# Editing a nanobody against a Rieske protein from Litorimonas

The surface covered by this nanobody was made mostly of loops, with a few strand residues and a short helix near the target's C-terminus. It offered prolines and aromatic rings to pack against, exposed backbone for hydrogen bonds, and charged side chains of both signs. The target was a Rieske (2Fe-2S) protein from Litorimonas, or possibly one domain of it.

Target sequence: MGQSFIKAVAFDDLVDRKSACMKLNDWPVLLIYSNEKVFALMNMCSHQNSELEGGRIRRGTIMCPLHGARFKLENGENIGGQYPPVKTFNSRIEDGWVEVEIPDEAYVAEIASASGF

Starting nanobody (VHH): DVQLQESGGGLVQAGGSLRLSCAASGSINSMNYLGWWRQAPGKEREFVARILNGVDILLADSVKGRFTISIDSAENTLALQMNRLKPEDTAVYYCFALGIYYYWGQGTQVTVSS

Predicted starting complex, target first:
């Protein structure tokens, strides 16, 4: 299965907003600008599949708004190891845009539900 | 689509050893995160061990020095060697992989008698 970079948001807009959420080929993506870096995570906490959008950002982590689980922005791993990692995506800046490397096959919620807790 | 199947569970006396295997239908080397989790009756699932990007190993504090996680690329399996087993290790052990999606095995029972 292949992956392709998809144009997500203007870099200057992301810098101003600090975060942005969107669907890219139906994948729920959360982009975060922190410490002069762009991070791309699946906008889905691994605990109960709630959205990570709006979570507090501190010292390279995002806190799930629902249950307070914290995940590393760099690799999606849960602090403390109680929950599976959040999926992350490669990102790049191209011609003033943030682009995200997304699977060529669209996201399928039924498959995600069957494979998760 | 990837399917995971655990094997190697069973009943063992405290102090004994077991080796768990997890067979994958797709290439195990394509998974960014491979690991083992366990769930005892009436408890929440808990982390046991994982390999990140094929090289970065992390073990839960409760199993360090007793358990070893490894990949056998030729057999396309993830393994968990469990030594000096304790009754507290009694649980269903689940193989877990993160690639395109989250993938879980159906689990294998490990029972450690005192």

None of these binders was made or assayed, and every structure and binding effect here is a prediction. Residues are numbered sequentially along each chain, not by an antibody scheme. Edits always refer to the binder, and each variant was built from and compared with the running best, initially the starting nanobody.

## G99M

Gly99, in the binder's CDR3, hydrogen-bonded through its backbone to the target's Lys87. With methionine there, computed binding went down. The bond survived and the side chain found no partner, so the contacts did not explain the loss. The loop may have preferred glycine's flexibility.

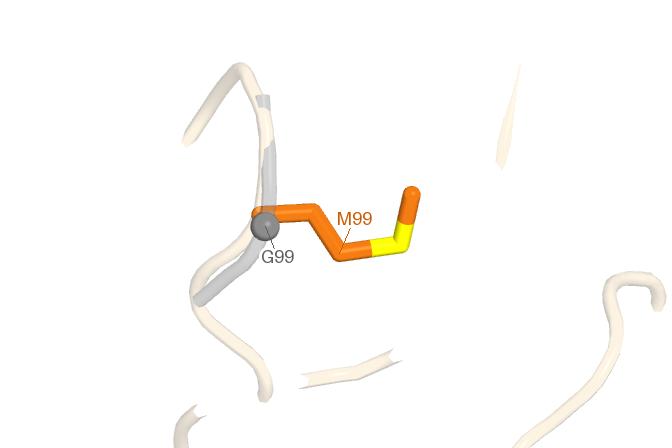
G99M, with the old side chain gray and the new one orange; target residues, blue in these close-ups, were too distant to draw here. Each close-up shows one of several predicted models, with close polar atoms joined by dashes; a bond that most other predictions lack is treated as absent in the text.

## F96Y, I100V and Y101R

Three CDR3 residues changed together. Phe96 had packed on the target's Pro84 and Pro85, and Ile100 on Met1, Trp27 and Pro103. Tyr101 had touched Trp27, Tyr107, Ile111 and Ala112 and hydrogen-bonded to the Val108 backbone. The variant was predicted to bind far worse, and it could not be placed reliably on the target. Arginine probably suited that nonpolar patch poorly, but no edit could be blamed alone.

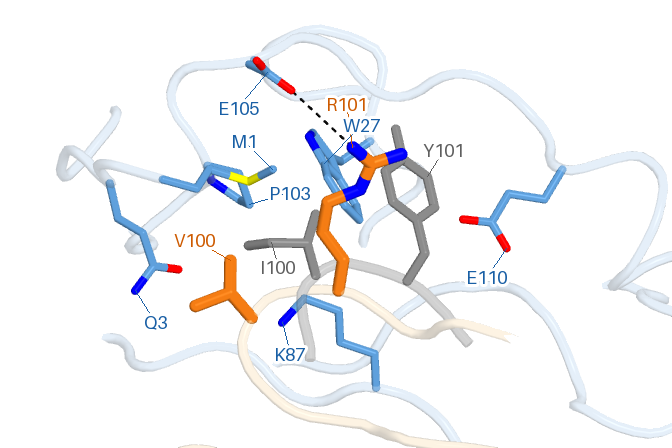
Y101R and I100V, with target residues including Met1, Trp27 and Pro103.

## R50I

Arg50, in CDR2, formed a salt bridge with the target's Glu77. Isoleucine was predicted to be very harmful, and no dependable binding arrangement emerged. The short, branched side chain presumably gave up the ion pair without supplying anything in its place.

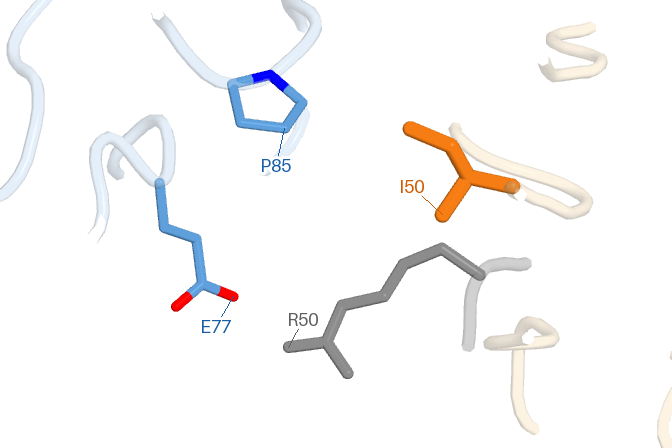
R50I beside the target's Glu77 and Pro85.

## Y33M

The ring of Tyr33, in CDR1, lay against the target's Glu77 and Pro85. Predicted affinity decreased sharply with methionine, leaving the binder's placement uncertain. Aromatic faces stack well on proline, and a flexible chain was probably a poor substitute.

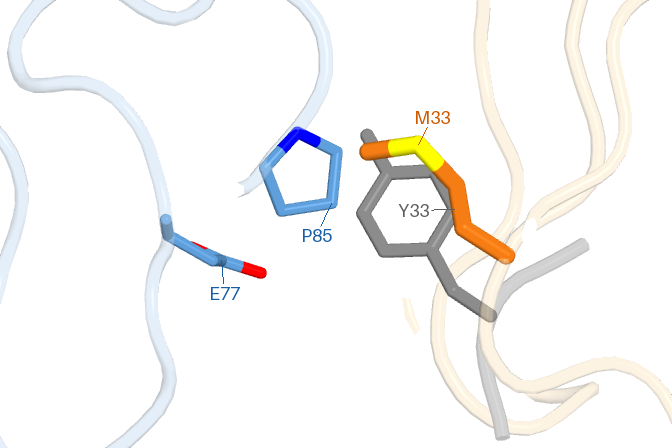
Y33M with the target's Glu77 and Pro85.

## Y33E, R50Q and L98V

This variant altered both binder residues that touched the target's Glu77, Tyr33 and Arg50, along with CDR3's Leu98, which packed on Pro85 and Lys87. Computed binding went down steeply, and the complex had no trustworthy model. Losing a ring and a salt bridge while adding an acid near Glu77 could all have contributed.

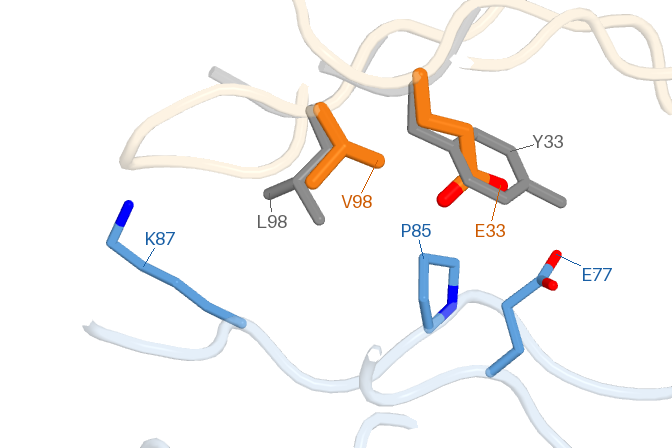
Y33E and L98V with the target's Glu77, Pro85 and Lys87.

## R50D

Aspartate reversed the charge of Arg50, the salt-bridge partner of the target's Glu77. The nanobody was predicted to bind much worse and found no convincing position. An attraction had likely become a repulsion between two acids.

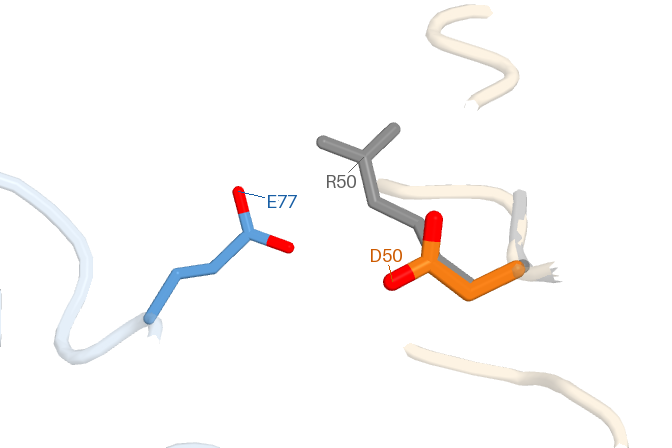
R50D and the target's Glu77.

## Y101P

The binder's Tyr101 sat among the target's Trp27, Tyr107, Ile111 and Ala112, bonded to the Val108 backbone. Proline was predicted to be severely harmful, with no reliable complex to inspect. It lacks tyrosine's reach and hydroxyl, and may also have bent CDR3 unfavorably.

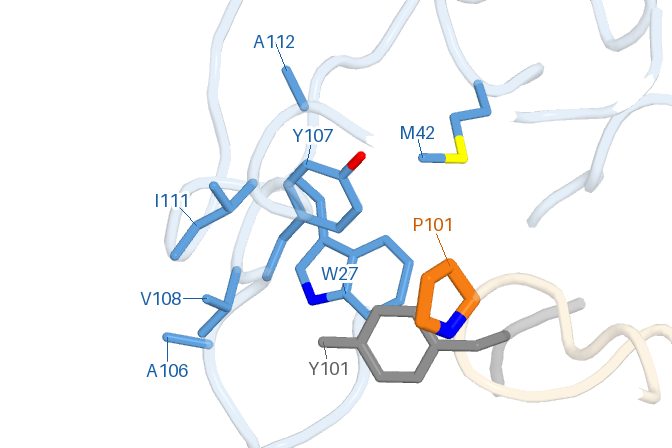
Y101P with target residues including Trp27, Tyr107 and Val108.

## G99N

Asparagine replaced Gly99, whose only contact was its backbone bond to the target's Lys87. Predicted affinity decreased greatly. That bond remained, but the binder's Tyr101 lost the target's Tyr107 and Val108, and Tyr33 lost Glu77. A side chain here seemed to disturb how the rest of the binder sat.

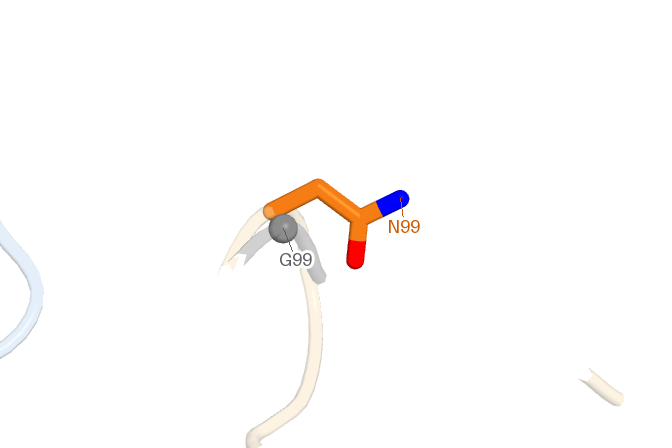
G99N, with no target residue near enough to draw.

## Y33W and Y102W

Two binder tyrosines became tryptophans. Tyr33 had packed on the target's Glu77 and Pro85. Tyr102, in CDR3, had touched Pro85 and Ser115, bonding to the Pro85 and Lys87 backbones and, through its own backbone, to Ser115. The pair was predicted to be helpful and became the running best.

Trp33 kept its packing and added a hydrogen bond to Glu77. Trp102 retained only the Pro85 bond but reached the target's Met42, Met44, Ser46 and Ala114. The larger rings plausibly covered more surface, though their separate contributions were unknown.

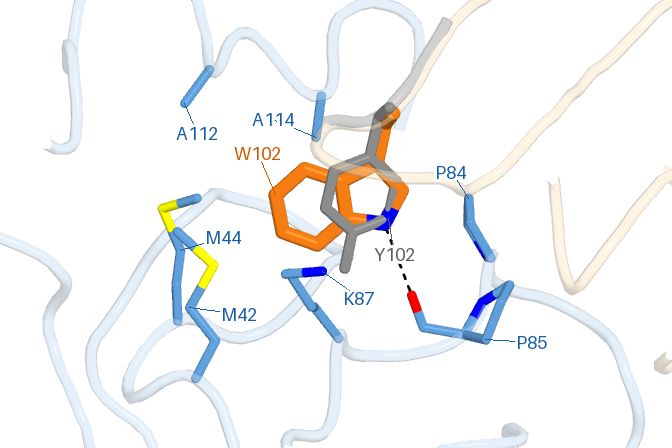
Y102W with target residues including Met42, Met44 and Pro85.

## F96N and G99Y

The binder's Phe96 rested on the target's Pro84 and Pro85, while Gly99 bonded to Lys87. With both edits, computed binding went down a long way. The nanobody shifted: Asn96 only grazed the target's Phe117, Tyr99 made no lasting contact, and Trp33 moved from Glu77 toward Gln82, Tyr83 and Pro84. Either the lost ring or the crowded loop might have been responsible.

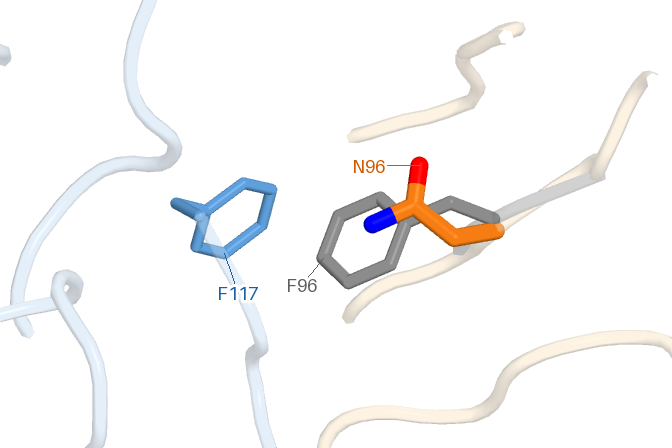
F96N and the target's Phe117.

## Y101F

This edit removed only the hydroxyl of Tyr101, the residue that packed near the target's Trp27 and bonded to the Val108 backbone. The variant was predicted to bind far worse, and its position could not be established. Since the ring remained, the hydroxyl's hydrogen bond was probably an important anchor.

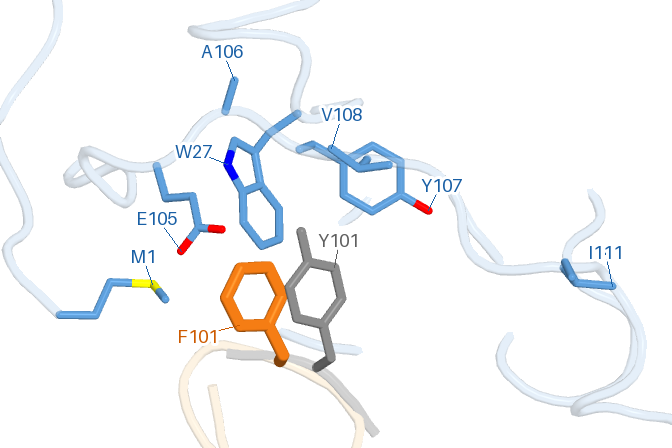
Y101F with target residues including Trp27, Tyr107 and Val108.

## I100W

The binder's Ile100 touched the target's Met1, Trp27 and Pro103. With tryptophan, predicted affinity increased, and the edit was carried forward. Trp100 kept those partners and added Gln3, Lys87 and Phe89, while the binder's Trp102 gained Cys45 and Ser115. The site apparently had room that isoleucine had left unfilled.

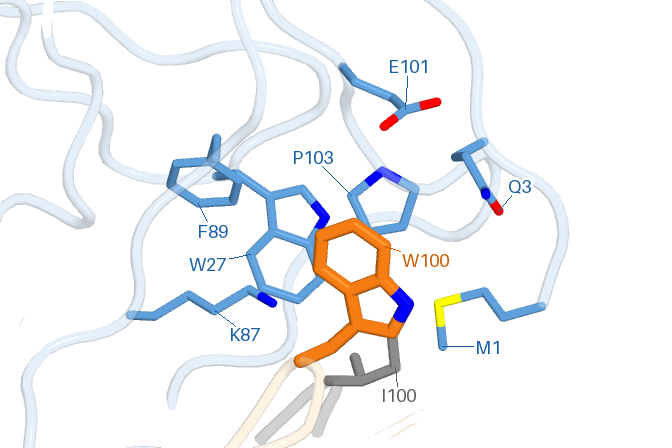
I100W with target residues including Gln3, Trp27, Lys87 and Phe89.

## W33H and L98I

Both edited residues packed on the target's Pro85, and Trp33 also touched and hydrogen-bonded to Glu77. The combination was predicted to be very harmful. His33 and Ile98 still met Pro85, but position 33 no longer reached Glu77, and the binder's Trp102 traded Cys45 for Met42. Histidine may have been too small to span both partners, although L98I could have shared the blame.

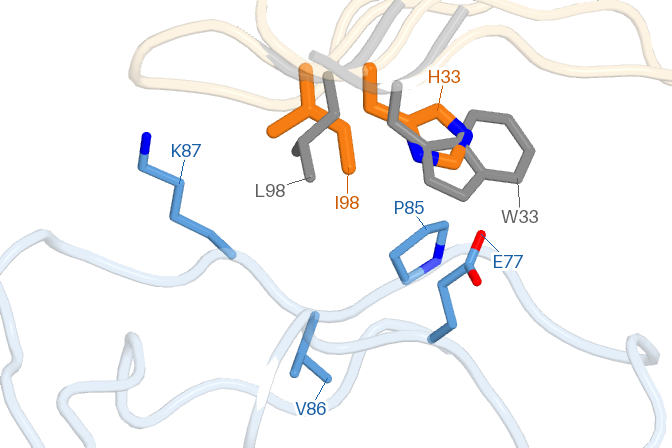
W33H and L98I with the target's Glu77, Pro85, Val86 and Lys87.

## R50G

Glycine removed the side chain of Arg50, still paired with the target's Glu77. Computed binding went down heavily. Gly50 made no steady contact, the binder's Trp33 lost its bond to Glu77, and Trp100 slipped off Trp27. A few new contacts appeared elsewhere, but emptying this position seemed to unsettle the wider interface.

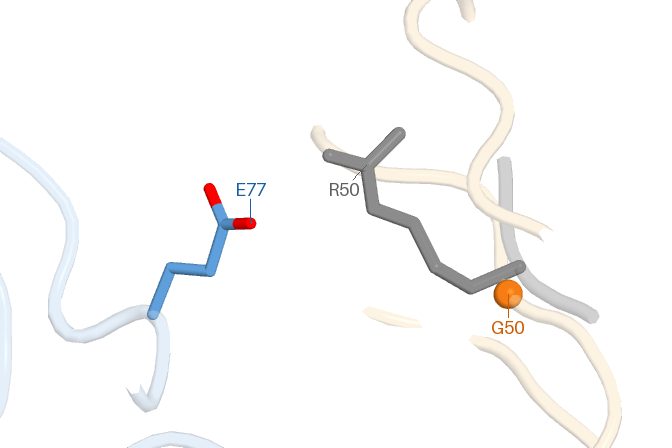
R50G and the target's Glu77.

## N32D, R50Y and L52S

Asn32, in CDR1, had no regular partner. In CDR2, Arg50 held the salt bridge to the target's Glu77, and Leu52 only brushed Asn75 and Glu77. This variant was predicted to bind better, and all three edits joined the running best.

Asp32 formed a salt bridge with the target's Lys87, Tyr50 packed on Pro85, and Ser52 made no stable contact. Trp33 exchanged its Glu77 hydrogen bond for one to the Asn75 backbone, and Leu98 gained Val86. The original salt bridge was thus replaceable, perhaps because a new ion pair and another ring on proline compensated. No edit could be credited alone.

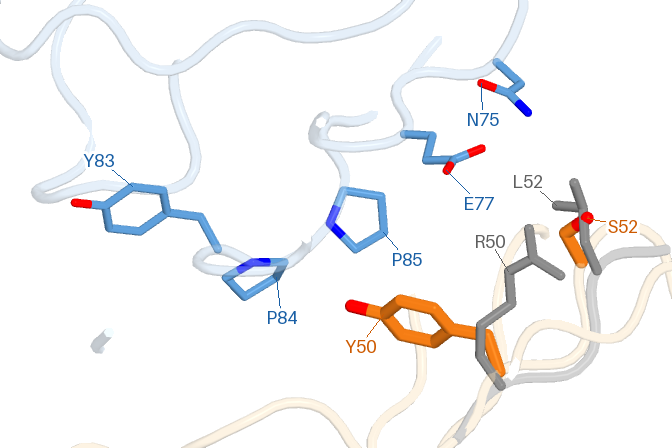
R50Y and L52S with target residues including Asn75, Glu77 and Pro85.

## W100I

Isoleucine returned in place of Trp100, which spanned the target's Met1, Gln3, Trp27, Lys87, Phe89 and Pro103. Predicted affinity decreased markedly. Ile100 reached only Met1, Trp27 and Pro103, and the salt bridge from the binder's Asp32 vanished. The large ring may have helped hold Lys87 in position for that pairing.

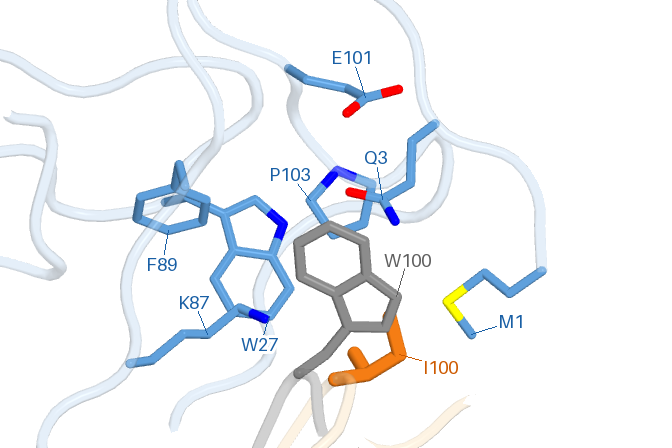
W100I with target residues including Trp27, Lys87 and Phe89.

## W100V

Valine was a still smaller substitute for Trp100 in the site around the target's Trp27 and Phe89. It was predicted to be strongly harmful. Val100 touched just Met1 and Trp27, and the Asp32 salt bridge was again lost, suggesting that nonpolar character without bulk was insufficient.

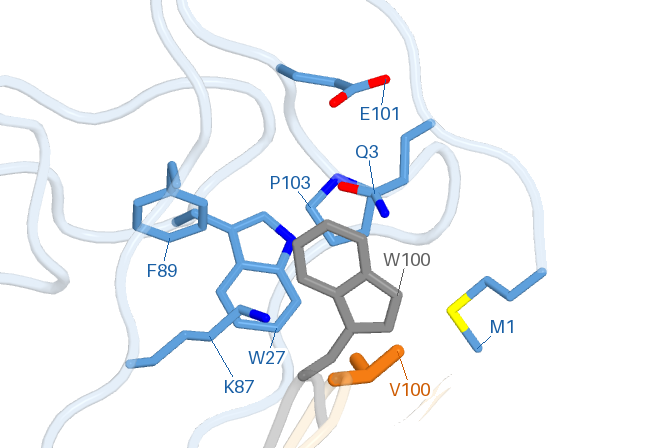
W100V with target residues including Met1, Trp27 and Phe89.

## L98M, W100P and Y101F

In CDR3, Leu98 lay along the target's Pro85, Val86 and Lys87, Trp100 filled the site beside Trp27, and Tyr101 packed nearby and bonded to Val108. The triple variant was predicted to bind much worse. Met98 kept leucine's partners, but Pro100 touched only Trp27, and Phe101 only Tyr107 and Glu110. Gly99 also lost its bond to Lys87. Earlier single edits pointed to positions 100 and 101 as the likely causes.

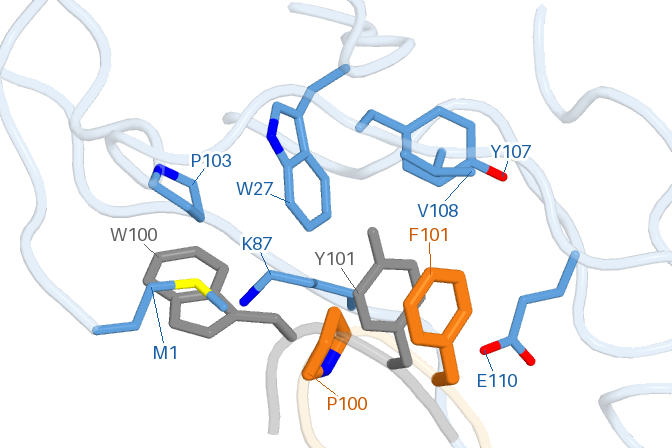
W100P and Y101F with target residues including Trp27, Tyr107 and Glu110.

## Y50S and W100F

The binder's Tyr50 packed on the target's Pro85, and Trp100 stretched from Met1 to Phe89. Shrinking both sent computed binding far down. Ser50 had no consistent partner, while Phe100 kept Met1, Gln3 and Pro103 but missed Trp27, Lys87 and Phe89. Both losses of packing probably mattered, though this variant could not separate them.

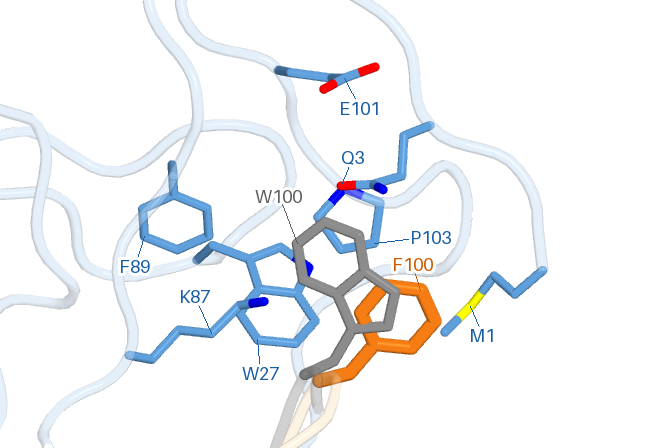
W100F with target residues including Met1, Gln3, Trp27 and Pro103.

## The overall best design

The best design carried N32D, Y33W, R50Y, L52S, I100W and Y102W. It was predicted to bind far better than the starting nanobody, with a confidently modelled interface.

Final sequence: DVQLQESGGGLVQAGGSLRLSCAASGSINSMDWLGWWRQAPGKEREFVAYISNGVDILLADSVKGRFTISIDSAENTLALQMNRLKPEDTAVYYCFALGWYWYWGQGTQVTVSS

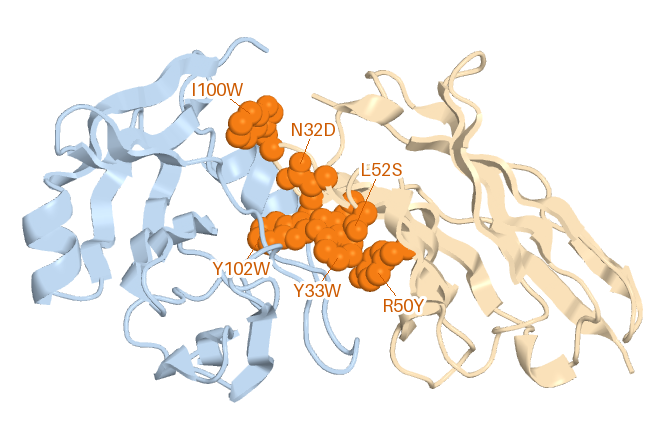
The final complex, with the target pale blue, the binder pale orange and the side chains that differ from the start as orange spheres.

## What this target wants from a binder

The predictions favored broad nonpolar cover of the target's Pro84 and Pro85, supplied by the binder's Trp33, Tyr50, Phe96 and Leu98. Framework residues Trp37 and Trp104 also packed on Pro84 and, with Arg45, on the target's Phe117, but were never varied.

In CDR3, the clearest predicted preferences were glycine at 99, tryptophan at 100 to fill the site by the target's Trp27 and Phe89, and tyrosine at 101 to bond to the Val108 backbone. Tryptophans at 33 and 102 were favored as a pair. So was the set of Asp32, opposite the target's Lys87, with Tyr50 and Ser52. Position 50 appeared to need a large side chain with a partner, either arginine at Glu77 or tyrosine on Pro85.

The predictions argued against adding a side chain at 99, shrinking the residues at 33, 50 or 100, removing the hydroxyl at 101, and placing an acid next to the target's Glu77.